Designing a minibinder against serine O-acetyltransferase

The target was serine O-acetyltransferase from Pseudomonadota, an enzyme of cysteine biosynthesis, and the sequence used may cover only one domain of it. Its site combined a helical face, bearing hydrophobic and charged side chains, with the exposed edge of a strand and the loops nearby.

Target sequence: MLTINSLDTCSRQELEAYASLIGNRGKLLSGAEIHPRSEIGRRFILDHGWGVVIGETSVIGDDCYMLGGVTLGAAGIAGNSSVKRHPTLGDRVQIGAFARIFGNIHIGNDVFIGTHCCVTYSIASGSIVTLRSETQVVRDGVTPHASDRTA

Starting binder, 71 residues: MHFKKRIILDSQDPKAEKIAKKIAKEFVKKVKDSEDSIEKVEEILEKHAKKHGIDEAYLVFQLAKYILKNQ

This is the structural model for those sequences.
Amino acid sequence: MLTINSLDTCSRQELEAYASLIGNRGKLLSGAEIHPRSEIGRRFILDHGWGVVIGETSVIGDDCYMLGGVTLGAAGIAGNSSVKRHPTLGDRVQIGAFARIFGNIHIGNDVFIGTHCCVTYSIASGSIVTLRSETQVVRDGVTPHASDRTA
Amino acid sequence: MHFKKRIILDSQDPKAEKIAKKIAKEFVKKVKDSEDSIEKVEEILEKHAKKHGIDEAYLVFQLAKYILKNQ
């Protein structure tokens, strides 16, 4: 039996070009950049996933949930090697919108990471990570003059 | 064009991987040396997503993973 359409007949550059063309389609369909070498467990839910970036060496366990705008990134920017440099998530991790998780760190099972959190160190299983915001400052749109301050 | 609100992914899906393997063979045959490579990629992905009743973005993920796995 002949395998006439085998990828084995393609150069490395050709395979990279094909993956790029296919990846561009995925970005248009989903709004997310998910590196195909990332390891993603079963039933991973990407919900409202525009703006998500999942880097090449990321590992995501089973039953994880991720909202949009989340980044699983490396600690450095340019010049990264192929070495493990992106986060590893355990099972049942929930990640709120626009959270940023950087580096070769471990997020334990059953962790919740809240909206806008920036996480750069490993988080123990069962933890809840939130960005503390106690109040909003609501000001009158008309700023009093100096004379008003003596009242 | 409209965006999907929810996509379910699984990088270890033997059924989807089998589909991706078939598409990769067709992709190489039809896209290699084609002047219309972008349109051919779109046509192949849309056709197979419809044929197999699977989400196209999921199919994209599985196909790209399969292609790079065989480097």

Every structure and outcome here was predicted, and none rests on a binding measurement.

In the starting model, the binder's strand paired with the target backbone at F44 and L46. Its first helix lay against target L7, C10 and Y18, its second against target L21, I22 and R25, and its third reached across the helical face to target P36.

1. Replacing L68Y, near the end of the binder's third helix, left computed binding about the same. Leucine had touched target A19, P36 and R37, and tyrosine kept P36 and R37 while losing A19. Its ring apparently offered an adequate substitute for the aliphatic surface. The starting design was retained.

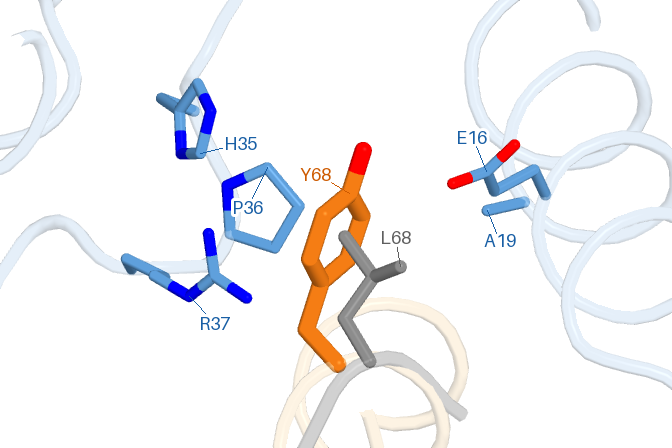
Binder replacement L68Y, with the old side chain in gray, the new one in orange and target residues, including A19, P36 and R37, in blue. Here and below, any dashes link polar atoms that lie close in one sampled model; the text follows the consensus of the predictions, so the two can differ.

2. With Q12E in the loop after the strand and K65H in the third helix, computed binding went up. Glutamine had only grazed target I40, whereas glutamate lay against target R42 and formed a salt bridge with it. Histidine gave up lysine's hydrogen bonds to the target backbone at P36 and S38, while binder L9 and D10 gained bonds to the backbone of target R43. The new charge pair was a plausible cause, although this variant did not separate the replacements. It became the best design so far.

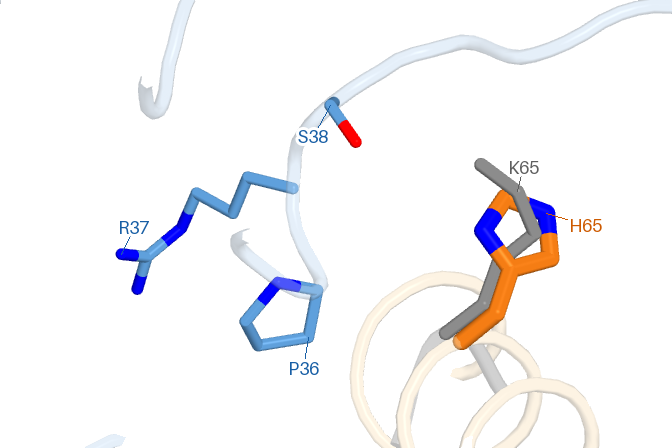
Binder replacement K65H beside target P36, R37 and S38.

3. The next variant combined S11A in that loop with L63P and Y66S in the third helix, and computed binding went down. Alanine stayed against target G41 but lacked serine's hydrogen bonds to it. Proline lost leucine's contact with target I22, and serine lost tyrosine's contact with target L7. Proline also tends to disrupt helices, so there were several possible causes. None of these replacements was kept.

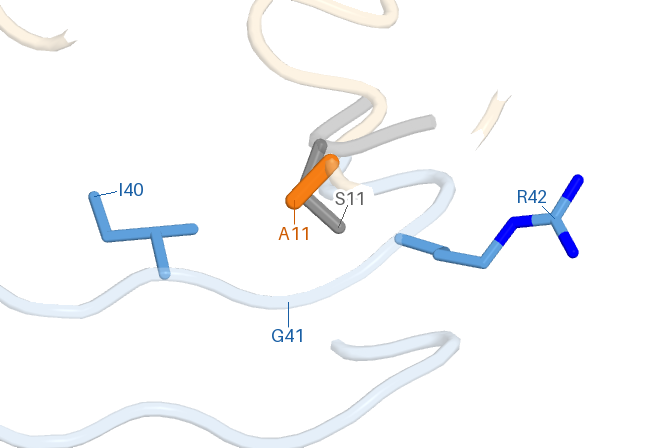
Binder replacement S11A with target I40, G41 and R42.

4. R6K in the strand, I38Y in the second helix and V60R in the third together sent computed binding sharply down. Binder R6 had formed a salt bridge with target D47, I38 had touched target L21, and V60 had rested on target I22 and G26. The variant could not be placed reliably on the target, so its contacts were unknown, and it was dropped. A long, charged arginine may have fitted poorly in valine's place, close to target R25.

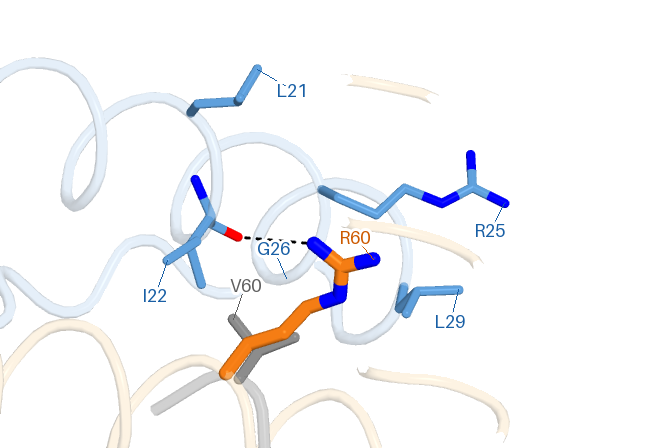
Binder replacement V60R with target I22, R25, G26 and their neighbours.

5. E12L, alone in the loop after the strand, brought computed binding down. The salt bridge and packing with target R42 disappeared, and leucine made only slight contact with target I40. Nearby hydrogen bonds to the backbone of target R43 were lost too. This suggested that the acidic side chain both matched the arginine and helped position the loop, and binder E12 stayed.

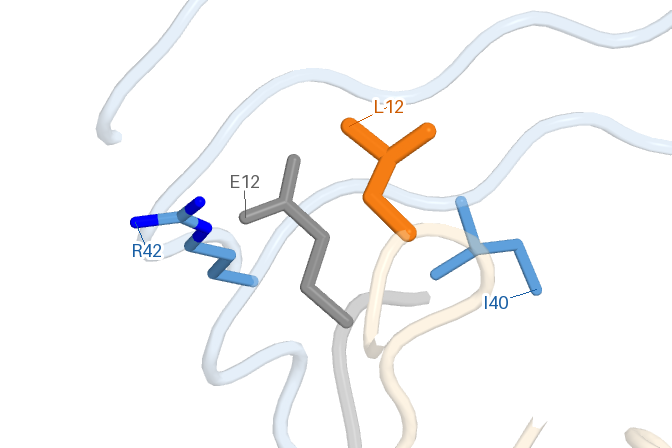
Binder replacement E12L near target I40 and R42.

6. After E56A, early in the third helix, computed binding went down. Glutamate had paired with the positive charge of target R25 and lain against target L29. Alanine could form no salt bridge and scarcely reached L29, so both charge and length probably mattered. The replacement was discarded.

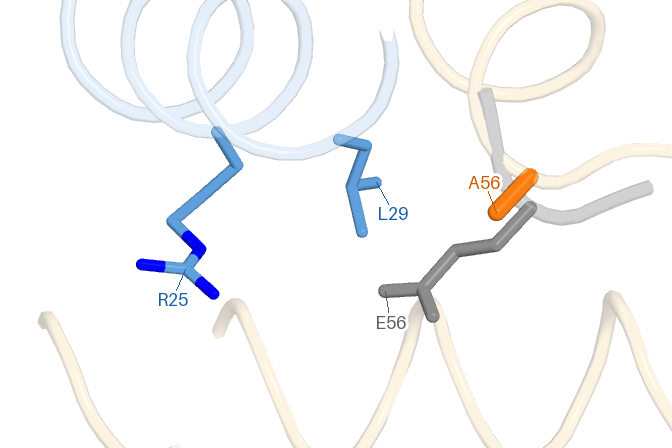
Binder replacement E56A with target R25 and L29.

7. A64M, in the middle of the third helix, moved computed binding up. Alanine had rested on target P36, and methionine kept that contact while extending to target I34. Its flexible, nonpolar side chain probably filled space that alanine had left empty. Elsewhere, binder K32 gained a salt bridge with target E14, and binder E46 lost its bridge with target R25. This variant became the best design so far.

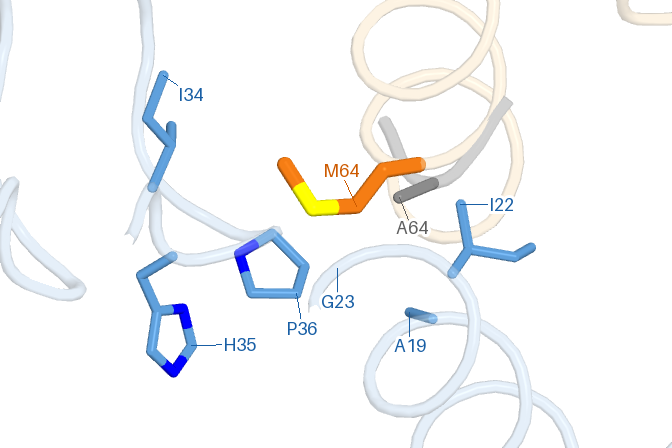
Binder replacement A64M among target A19, I22, G23, I34, H35 and P36.

8. Combining K5G before the strand, V28A in the first helix and Q71A at the C-terminus made little difference to computed binding. Glycine preserved the backbone hydrogen bond with target H48, which needs no side chain. Binder A28 kept target S6 but lost C10, while A71 reached target R12 and L15, where glutamine had made no lasting contact. The variant was not carried forward.

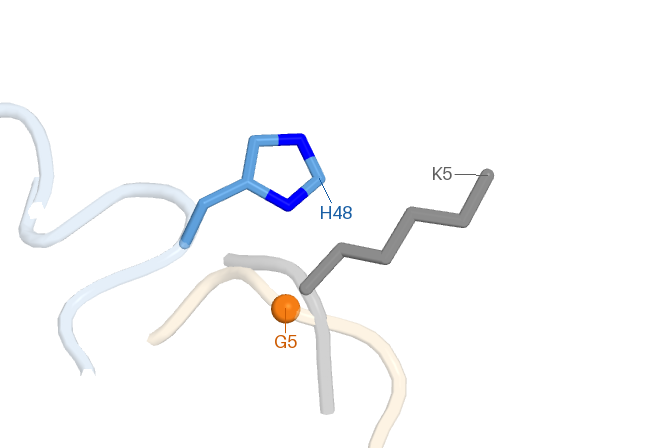
Binder replacement K5G beside target H48.

9. With L68Q in the third helix, computed binding went down. Leucine had nestled among target L15, E16, A19 and P36, whereas glutamine lay against target R37 instead, and binder M64 lost target I34. Since tyrosine had been tolerated in the starting design, this patch seemed to need a sizeable nonpolar surface more than leucine's exact shape. Binder L68 was retained.

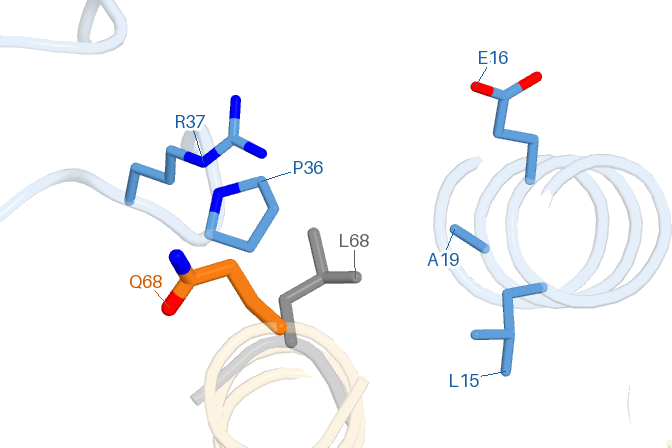
Binder replacement L68Q with target L15, E16, A19, P36 and R37.

10. The pair M64F and Y66F, both in the third helix, drove computed binding far down. Binder F64 touched target A19, I22, G23 and P36 but lost I34, while F66 still met target L7. Binder F61 also left target G26 and S30. A rigid ring at position 64 may have shifted the helix despite its broader contacts, although removing the tyrosine hydroxyl could also have contributed. Neither replacement was kept.

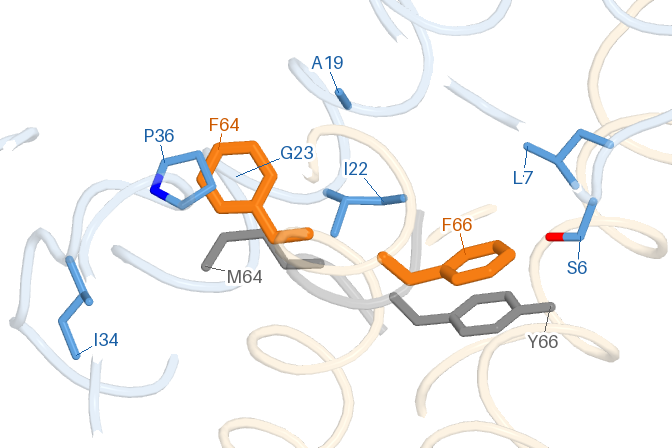
Binder replacements M64F and Y66F with target residues including L7, A19, I22, I34 and P36.

11. When Q71A was tested alone, computed binding held steady. The terminal alanine touched target L15, whereas glutamine had had no stable partner. A small contact at a probably mobile chain end seemed to add little, and the best design so far was unchanged.

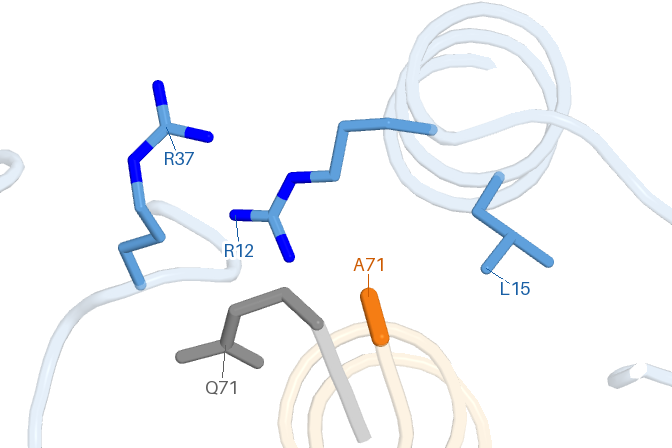
Binder replacement Q71A near target R12, L15 and R37.

12. L9I, in the strand, left computed binding essentially level. Isoleucine preserved the backbone hydrogen bonds with target R43 and F44 and the packing on F44, and added contact with target I40. Either hydrophobic isomer appeared to suit this spot, and leucine stayed.

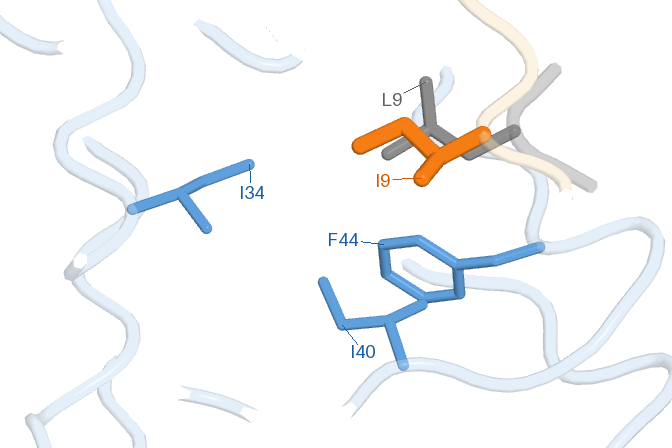
Binder replacement L9I with target I34, I40 and F44.

13. V28A on its own, in the first helix, produced no clear change in computed binding. The shorter side chain again kept target S6 and lost C10, suggesting that the cysteine contact contributed little. Valine was retained.

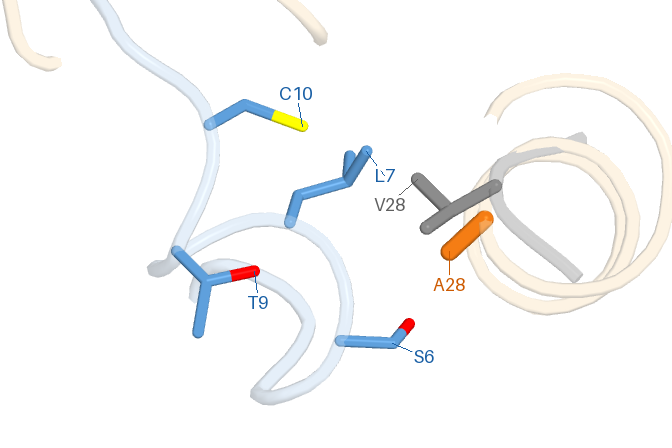
Binder replacement V28A beside target S6, L7, T9 and C10.

14. S11T in the loop after the strand came with F61L and Y66L in the third helix, and computed binding went down steeply. Threonine lost serine's backbone hydrogen bond with target G41. The ring of binder F61 had covered target G26, S30 and I34, but leucine only brushed I34. At binder position 66, contact moved from target L7 to I4. Lost aromatic packing was a likely contributor, though no single replacement could be blamed, and all were discarded.

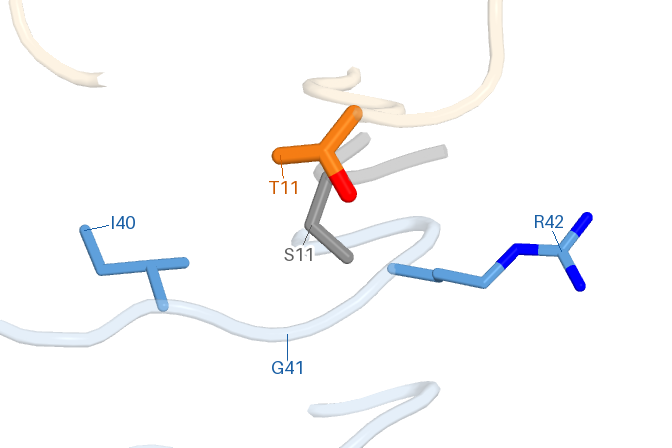
Binder replacement S11T with target I40, G41 and R42.

15. After K29A, in the first helix, computed binding stayed about where it was. Neither lysine nor alanine made lasting contact with the target, consistent with a position outside the interface. The replacement was not adopted.

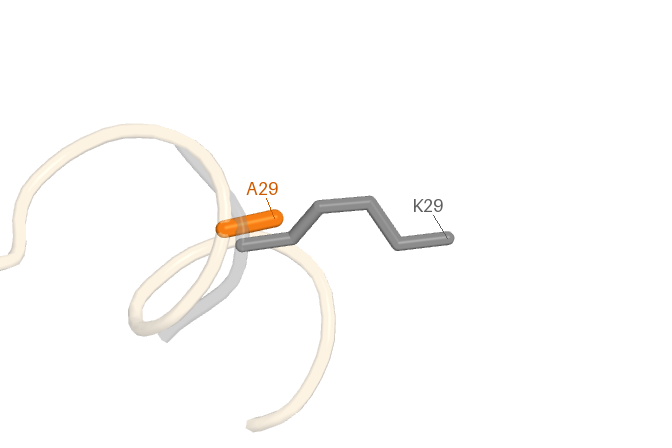
Binder replacement K29A, with no target residue near enough to be drawn.

16. A variant with K5G before the strand, I7V within it and V60A in the third helix took computed binding up. Binder position 5 lost its backbone hydrogen bond with target H48. The backbone bond with target L46 passed from binder position 7 to R6, V7 lay against target R43, and binder I8 now paired with and packed against target F44. The strand thus appeared to have shifted its alignment, giving up the salt bridge between binder R6 and target D47. Alanine at position 60 only skimmed target I22 and G26, where valine had packed. Better strand pairing may have outweighed these losses, but the replacements were not separated. This became the best design so far.

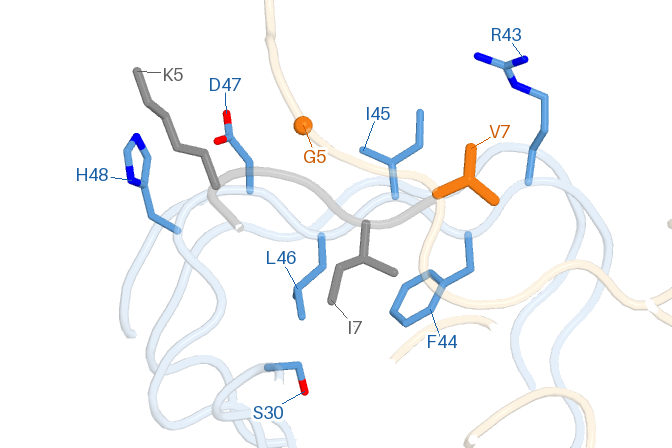
Binder replacements I7V and K5G with target S30 and the stretch from R43 to H48.

17. With F3S near the N-terminus, S11I in the loop after the strand and K25A in the first helix, computed binding went down. Binder position 3 lost its contact with target Y65. Isoleucine touched target I40 but gave up serine's backbone bond with target G41, while binder position 25 hardly reached target S6 before or after. The strand also seemed to slip back to its earlier alignment, with binder G5 bonding to target H48 and I8 losing its bond to target F44. That slip might explain the decline, though which replacement caused it was unclear. None was kept.

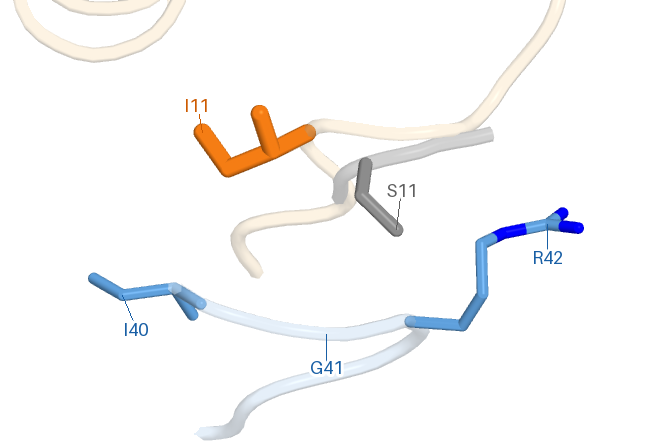
Binder replacement S11I near target I40, G41 and R42.

The best design overall was variant 16, carrying K5G, I7V, Q12E, V60A, A64M and K65H. Its computed binding was far above that of the start, and its interface was predicted with confidence.

Final binder: MHFKGRVILDSEDPKAEKIAKKIAKEFVKKVKDSEDSIEKVEEILEKHAKKHGIDEAYLAFQLMHYILKNQ

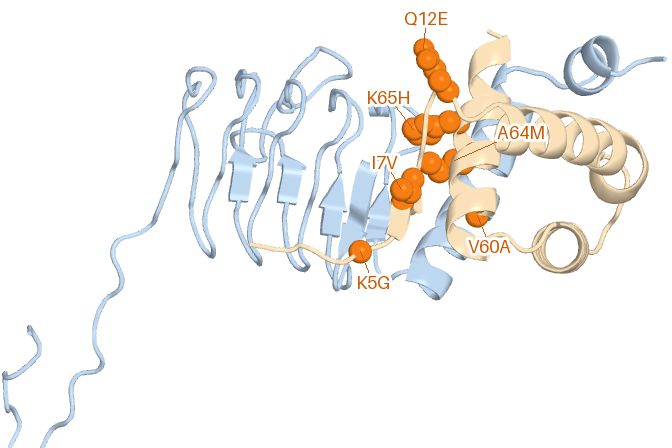
The whole final complex, with the target in pale blue, the binder in pale orange and the side chains that differ from the start as orange spheres.

Along the target's strand edge, the predictions favored backbone pairing from binder R6, I8 and L9 to target L46 and F44, with either leucine or isoleucine at position 9. They also favored acidic side chains facing the target's arginines: binder E12 at target R42, and binder E56 at target R25. Replacing either glutamate with a nonpolar residue lowered computed binding.

On the helical face, the predictions favored a hydrophobic third helix, with flexible methionine at binder position 64 reaching target I34 and P36, and leucine or tyrosine, rather than glutamine, at 68. Aromatic F61, leucine at 63, tyrosine at 66 and serine at 11 looked worth preserving, and arginine at 60, proline at 63 and phenylalanine at 64 looked worth avoiding, although that evidence came only from combined replacements. Binder positions 28, 29 and 71 accepted alanine with little predicted effect.